The surface that this nanobody covered on CutA, a divalent-cation tolerance protein from Vibrio, was made of two helices, the loops beside them and part of a neighbouring sheet. It mixed acidic and small polar side chains with an aromatic patch. All structures and binding changes described here were predicted by computation, and none was observed in an experiment.

The target sequence was: MTETPFCMVLTTINSQEGCQAIVSRLLSAQLVACIQTLPISSHYRWEGEICTDQEILLLMKTQSRHYQAVESAIREVHSYEIPQIIQIPVMDGFQAYLHWVETVTLHPEERG

The starting nanobody was: QVQLQESGGGLVQPGGSLRLSCAASGRTFSILADSWFRQAPGKEREFVATARRASGSTFYADSVQGRFTVSRDNAKNTVYLQMNSLKPEDTAVYYCAIVLSRNPFSSEWYWGQGTQVTVSS

Predicted structure:
Amino acid sequence: MTETPFCMVLTTINSQEGCQAIVSRLLSAQLVACIQTLPISSHYRWEGEICTDQEILLLMKTQSRHYQAVESAIREVHSYEIPQIIQIPVMDGFQAYLHWVETVTLHPEERG
Amino acid sequence: QVQLQESGGGLVQPGGSLRLSCAASGRTFSILADSWFRQAPGKEREFVATARRASGSTFYADSVQGRFTVSRDNAKNTVYLQMNSLKPEDTAVYYCAIVLSRNPFSSEWYWGQGTQVTVSS
Repeated sequence: MTETPFCMVLTTINSQEGCQAIVSRLLSAQLVACIQTLPISSHYRWEGEICTDQEILLLMKTQSRHYQAVESAIREVHSYEIPQIIQIPVMDGFQAYLHWVETVTLHPEERG
Repeated sequence: QVQLQESGGGLVQPGGSLRLSCAASGRTFSILADSWFRQAPGKEREFVATARRASGSTFYADSVQGRFTVSRDNAKNTVYLQMNSLKPEDTAVYYCAIVLSRNPFSSEWYWGQGTQVTVSS
């Protein structure tokens, strides 16, 4: 199974304060290079009904090898029981930008 | 239904310490996390610290890492924020909050009234 070297990670949350906690946790740990946020309306089914919620979508850019650490870090601070946390591989991109992503996220110190 | 009462704020000199308390009462089951936020004059409310109840995991904002510690006394249903090596930039109203599950994909936040911390010579 061949992974691309870079990925996006997506999560959503229904409070600005919860969003701040996630942003702080991930950038502080150098697990992601960038977090962009967007207000969204979410529509989903639960217990036989269609629920609507106003949320914030967080789009994170990082190296694919950090995905599990990113997921764990989000779960430490996320306010939902079953938060959306998904990885999207980046097939290609502007190389200077991707190089920057590599440069500002954790080094592979575990190899030493 | 859930009431939060903060205490322990005050005036302290740079380098000093304070311990904030947040006592929860009312319906306190199903709490997922306890958090601290602060708001300085003219600024937006900012994250300070959080502790998850199930795992016990804690996390701190960079600006307070190594100086602040969150702890909890389950018998008293009280969460604490120990603040050491205080700086003038820590001056703010500090708010505790708890997070409850609304459904598995959503949450509710309950907030205290805030307690003032002032760090000044």

Residues are numbered sequentially along each chain, without an antibody numbering scheme. The binder's framework lay against the target helix bearing E17, Q20 and S24, while CDR2 met E76 and V77 on the other helix. CDR3 reached the target's Y44 and W46, along with N14 and the loop from S79 to I82. Each mutant was made from the best design so far, the incumbent, and compared with it. Changes always refer to binder residues.

The first mutant combined R52T in CDR2 with R102S and F105W in CDR3, and was expected to hurt binding. R52 had lain against the target's E76 and hydrogen-bonded to the H78 backbone, R102 had only grazed N14 and D53, and F105 had nestled against Y44, W46 and I82. The mutant could not be placed reliably on the target. A shorter residue at 52 or a larger ring at 105 might have been responsible, but their effects could not be separated.

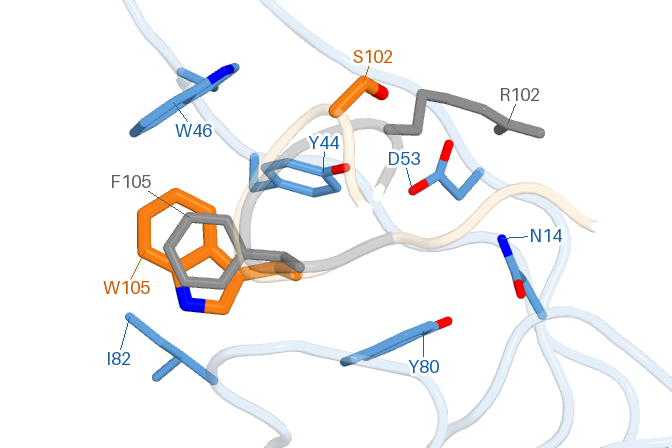
F105W and R102S near the target's Y44, W46, I82, N14 and D53, with old side chains in gray, new ones in orange and target residues in blue. Dashes in these pictures mark polar contacts in a single prediction; a bond that most other predictions lack is treated as absent in the text.

S30N and L32M, both in CDR1, were together expected to help. Neither serine nor asparagine at 30 held a steady contact, and methionine rested on the target's E81 as leucine had. Elsewhere, the binder's F59 traded contact with S24 for contact with E76. The flexible methionine may have fitted more easily, although neither change was tested alone. The pair was carried forward.

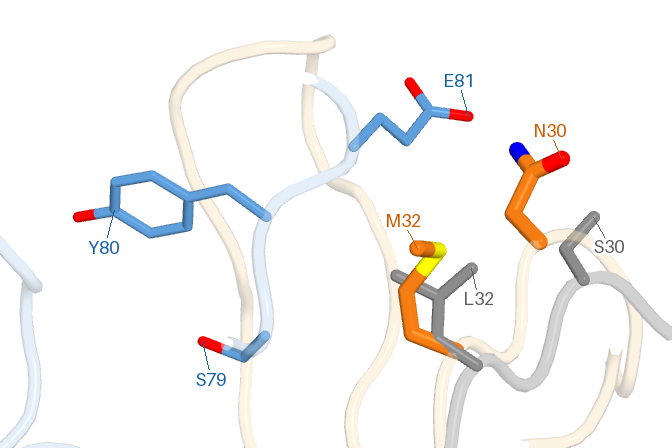
L32M and S30N beside the target's S79, Y80 and E81.

S107Y, in CDR3, was expected to hurt severely. The serine had hydrogen-bonded to the target's N14 and S79 while fitting closely against S79 and Y80. With tyrosine, no trustworthy binding arrangement emerged. Tyrosine also has a hydroxyl, but carries it at the end of a large ring, for which this site probably had no room.

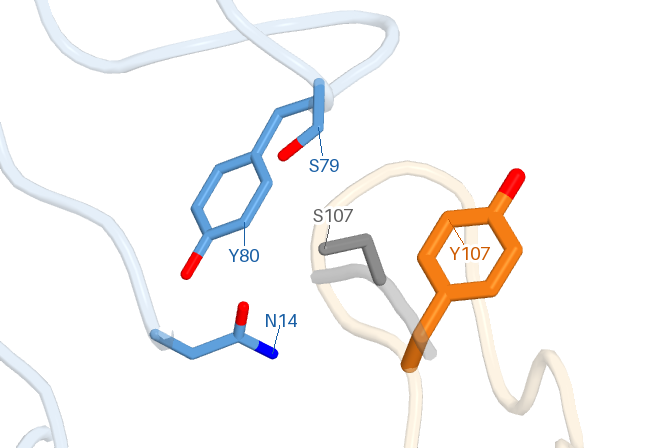
S107Y among the target's N14, S79 and Y80.

For the CDR3 mutant P104L, the prediction was that it would hurt. Proline had touched the target's W46 and I82, and its backbone had paired with that of E81 and I82. Leucine preserved all this and added contact with E81, but the binder's S106 lost its hydrogen bonds to N14 and D53, and F59 slid from E76 back to S24. Proline restricts the backbone, so its value may have lain in shaping the loop.

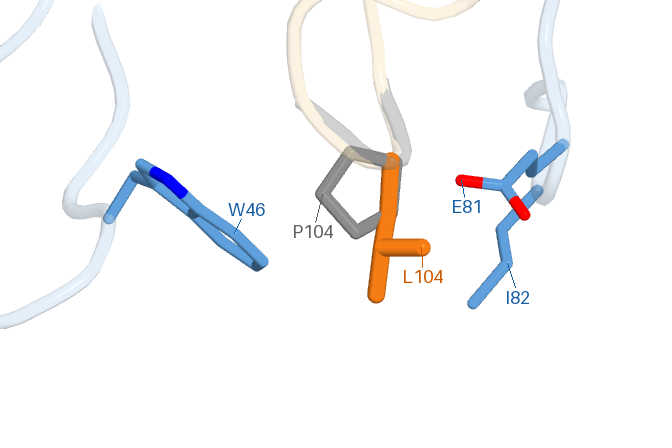
P104L against the target's W46, E81 and I82.

The neighbouring change N103T was expected to hurt as well. Threonine kept the contact with the target's W46 but lost asparagine's hydrogen bond to Y44, plausibly because its hydroxyl could not reach as far as the amide. Along CDR3, the hydrogen bonds from S101 to E81 and from S106 to N14 also disappeared, as did a salt bridge from R102 to D53.

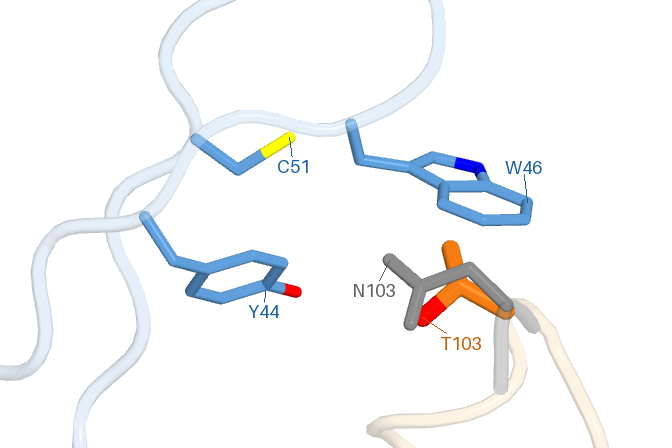
N103T near the target's Y44, W46 and C51.

A mutant pairing M32H in CDR1 with F59S in CDR2 was expected to hurt greatly. Methionine had leaned on the target's E81, and phenylalanine had covered R25, E76 and V77. The new complex was too uncertain for its contacts to be read. Losing a broad nonpolar face at 59 and gaining a rigid polar ring at 32 were both possible causes.

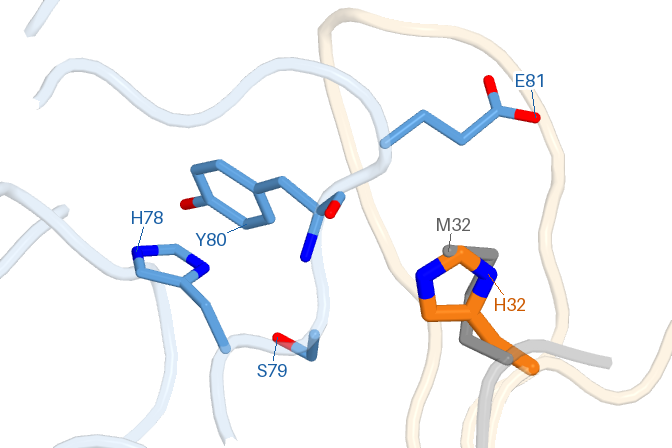
M32H near the target's H78, S79, Y80 and E81, with the mutant laid onto the earlier design's pose.

Next came S57I in CDR2 with S101Y and S107N in CDR3, a combination expected to hurt badly. S57 had made no lasting contact, S101 had hydrogen-bonded to the target's E81, and S107 had linked N14 and S79. Again the binder found no dependable position. Every substitution added bulk, and crowding at 107 would agree with the tyrosine result, though the other changes could have contributed.

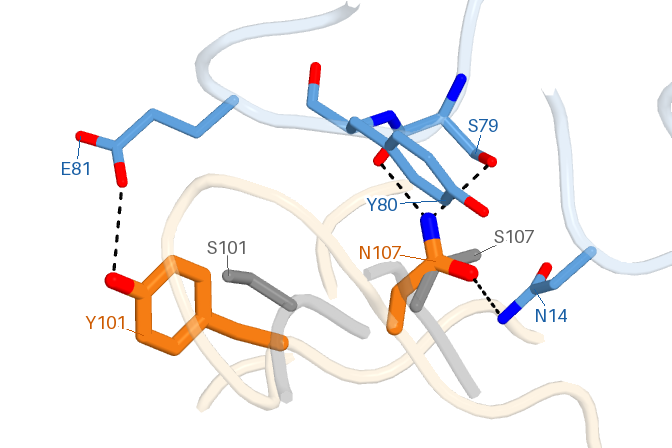
S107N and S101Y near the target's N14, S79, Y80 and E81.

A33S in CDR1, with S57R and T58A in CDR2, was expected to help. Positions 33 and 58 had no stable contact before or after. Arginine at 57, however, reached the target's E76, lying against it and forming a salt bridge where serine had offered nothing. That charge pairing was the likeliest source of the gain, though it was not isolated. The arginine also came close to the target's like-charged R25, and the binder's S106 lost its bond to D53. This mutant became the incumbent.

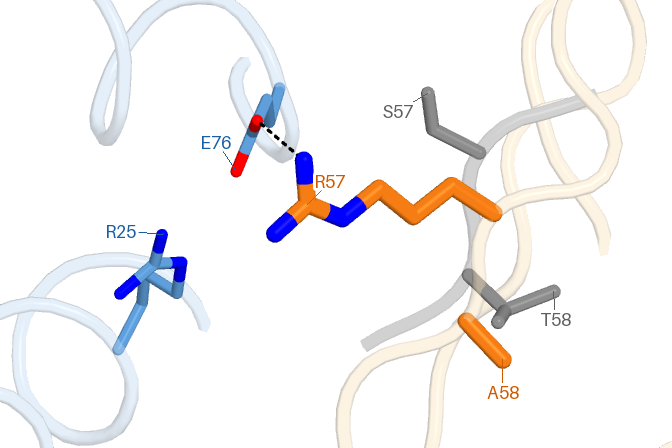
S57R and T58A near the target's R25 and E76.

Reversing one of those changes with R57S, while adding F105S in CDR3, was expected to hurt by a wide margin. The mutant gave up both the arginine that paired with the target's E76 and the ring that lay against Y44, W46 and I82, and its placement was unresolved. Since earlier incumbents had managed with serine at 57, suspicion fell mainly on the lost ring.

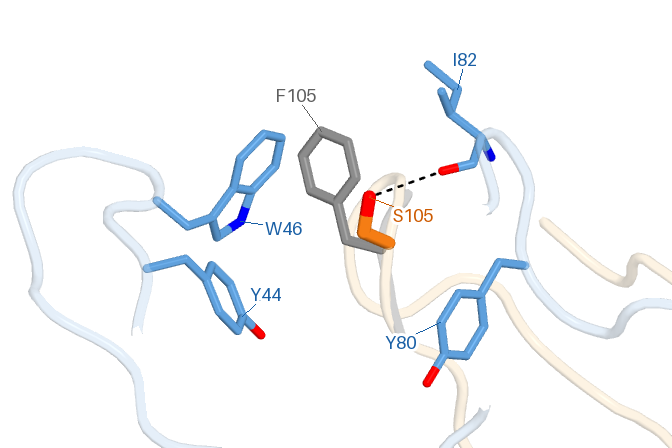
F105S beside the target's Y44, W46, Y80 and I82.

The single CDR3 change L100Q was expected to help, and it was kept. Neither leucine nor glutamine touched the target consistently, so the contacts did not explain the gain. A polar side chain may simply have suited that part of the loop better.

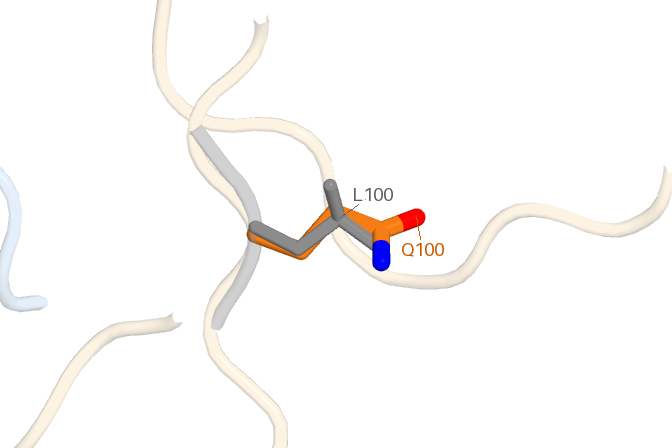
L100Q, with no target residue close enough to be drawn.

F59G, in CDR2, was expected to hurt. Where the ring had spread across the target's R25, E76 and V77, glycine scarcely brushed the latter two. The binder's R52 exchanged a hydrogen bond to the R75 backbone for one to the Y80 backbone, and the framework's R45 lost its salt bridge with E17. The ring thus appeared both to cover helical surface and to help seat the binder.

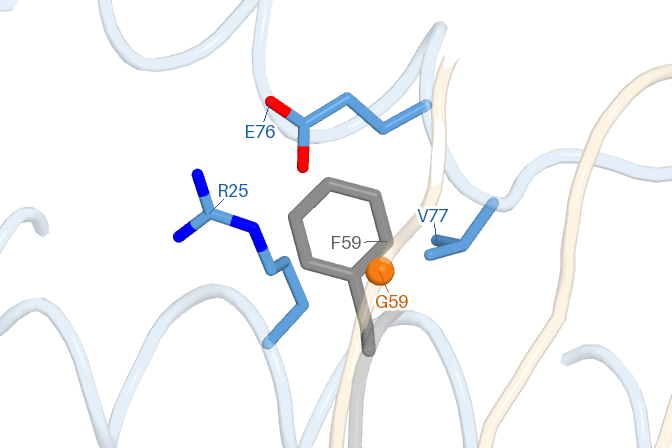
F59G opposite the target's R25, E76 and V77.

With P104R, the expected effect was to hurt binding. Arginine retained proline's contacts with the target's W46, E81 and I82, including the backbone pairing, and even added a salt bridge with E81. Yet the binder's S106 let go of N14, just as it had with leucine at 104. An attractive charge pair apparently could not make up for the loss of proline's constraint.

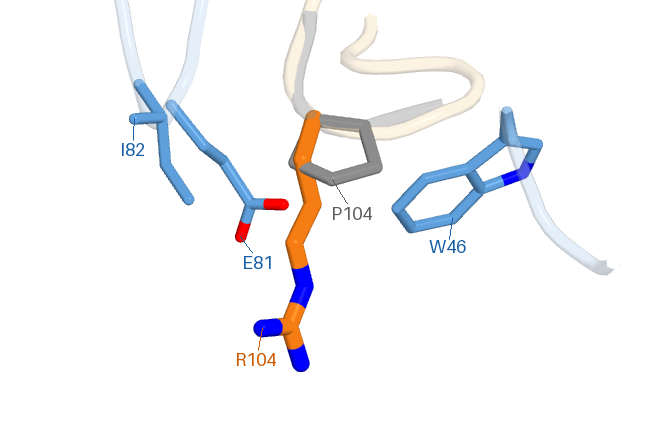
P104R next to the target's W46, E81 and I82.

The CDR2 change T50N was expected to make little difference, and the incumbent stood. Threonine had rested on the target's V77, whereas asparagine only skimmed E76 and V77. Meanwhile the binder's S101 gained contact with Y80 and a hydrogen bond to the E81 backbone. The gains may have offset the loss, or the threonine contact may have been minor.

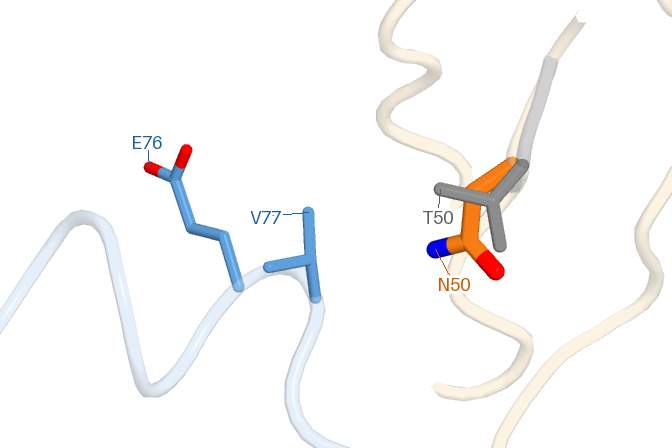
T50N near the target's E76 and V77.

In CDR1, M32F alone was expected to hurt sharply. Phenylalanine lay against the target's E81 just as methionine had, so the contacts gave no account of so large a penalty. Taken with the histidine mutant, the result suggested that this position accommodated aliphatic chains such as leucine and methionine more readily than rigid rings.

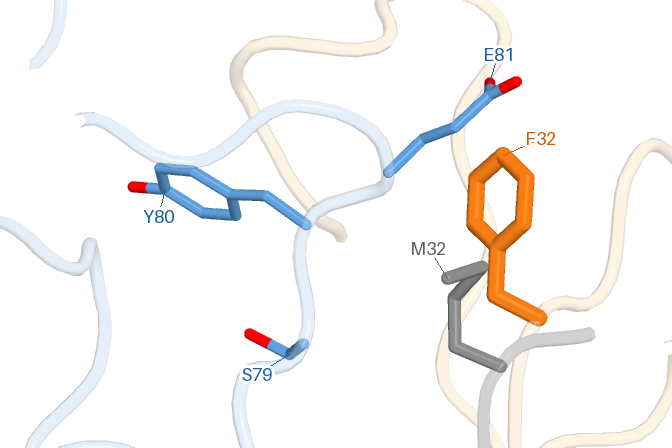
M32F beside the target's S79, Y80 and E81.

The CDR3 pair P104F and W109Y was expected to hurt. Phenylalanine reproduced proline's contacts with the target's W46, E81 and I82, but the bond from the binder's S106 to N14 vanished, as with the other replacements of that proline. At 109, tyrosine still touched S15 and E17, but exchanged tryptophan's hydrogen bond to S15 and packing on G18 for a bond to the G18 backbone. Either change could have carried the cost.

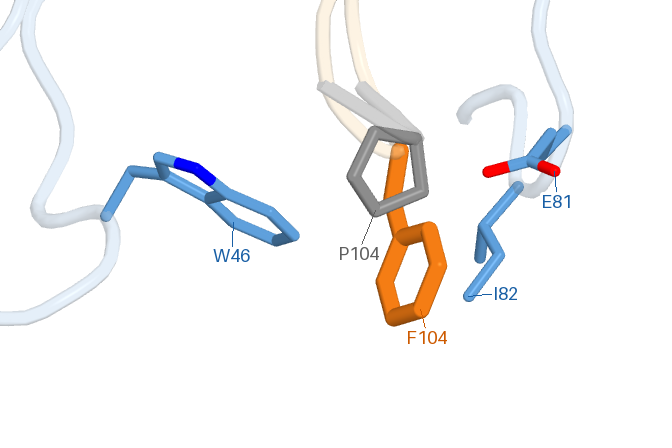
P104F against the target's W46, E81 and I82.

S107V was expected to hurt substantially. Valine kept the backbone hydrogen bond to the target's N14 and still fitted against S79 and Y80, but it had no hydroxyl to bond with N14 and S79. A restored bond from the binder's S106 to D53 did not compensate. Together with the tyrosine and asparagine mutants, this implied that the site needed both small size and a well-placed hydroxyl.

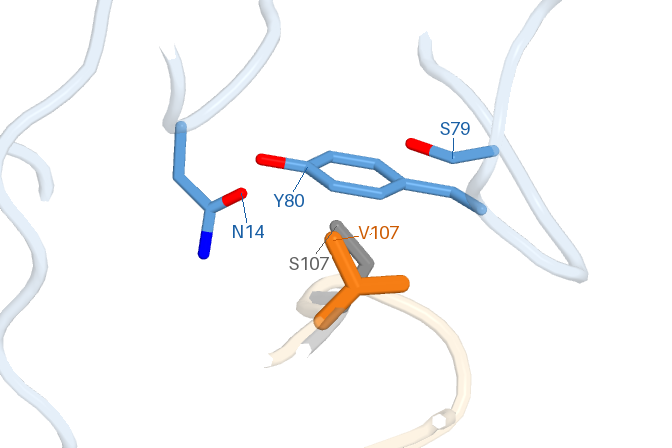
S107V among the target's N14, S79 and Y80.

Combining F59V in CDR2 with F105S in CDR3 was expected to hurt heavily. Valine held on to the target's R25 but no longer reached E76 or V77. Serine made only glancing contact with Y44, I82 and nearby residues, and none with W46. The binder's R57 settled against E76, but this seemed a poor return for stripping an aromatic face from each of the two loops.

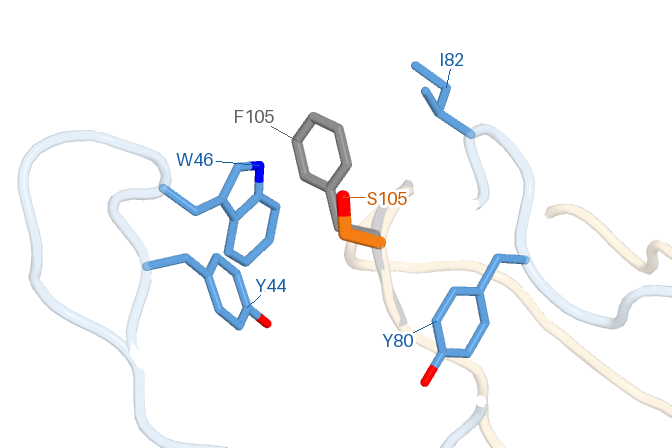
F105S near the target's Y44, W46, Y80 and I82.

The best design overall was therefore the incumbent established by L100Q, carrying S30N, L32M, A33S, S57R, T58A and L100Q. It was predicted to bind far better than the start, with moderate confidence in the modelled interface. In that model, the binder's N30 also hydrogen-bonded to the target's E81, a contact not evident when it was introduced.

Its sequence was: QVQLQESGGGLVQPGGSLRLSCAASGRTFNIMSDSWFRQAPGKEREFVATARRASGRAFYADSVQGRFTVSRDNAKNTVYLQMNSLKPEDTAVYYCAIVQSRNPFSSEWYWGQGTQVTVSS

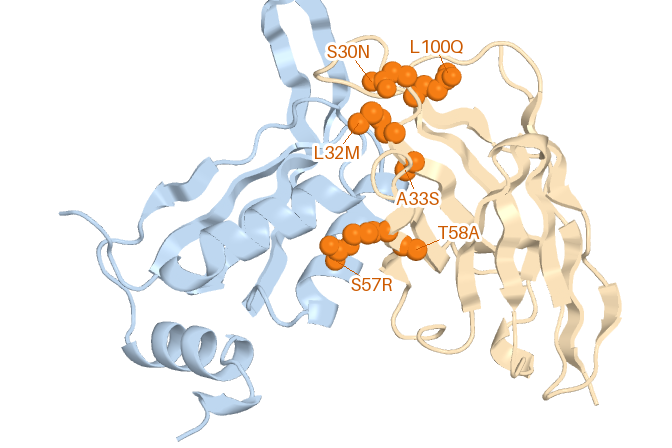
The whole final complex, with the target in pale blue, the binder in pale orange and side chains that differ from the start as orange spheres.

For this target, the predictions favored a CDR3 with serine at 107 to bond with the target's N14 and S79, asparagine at 103 to reach Y44, and proline at 104, probably to hold the loop in shape. Phenylalanine at 105 against Y44, W46 and I82, and tryptophan at 109 against S15, E17 and G18, were also preferred, though neither was varied alone. Over the target's R25, E76 and V77, the preferred arrangement was an aromatic ring at 59, with arginine at 57 to pair with E76. The binder's F37, R45, F47 and W111 covered the other helix but went untested. A flexible aliphatic chain suited position 32, glutamine improved on leucine at 100, and position 50 tolerated asparagine. The predictions argued against a bulkier or nonpolar residue at 107, a ring at 32, small residues at 59 or 105, and replacing the proline at 104, even when the replacement offered a new salt bridge.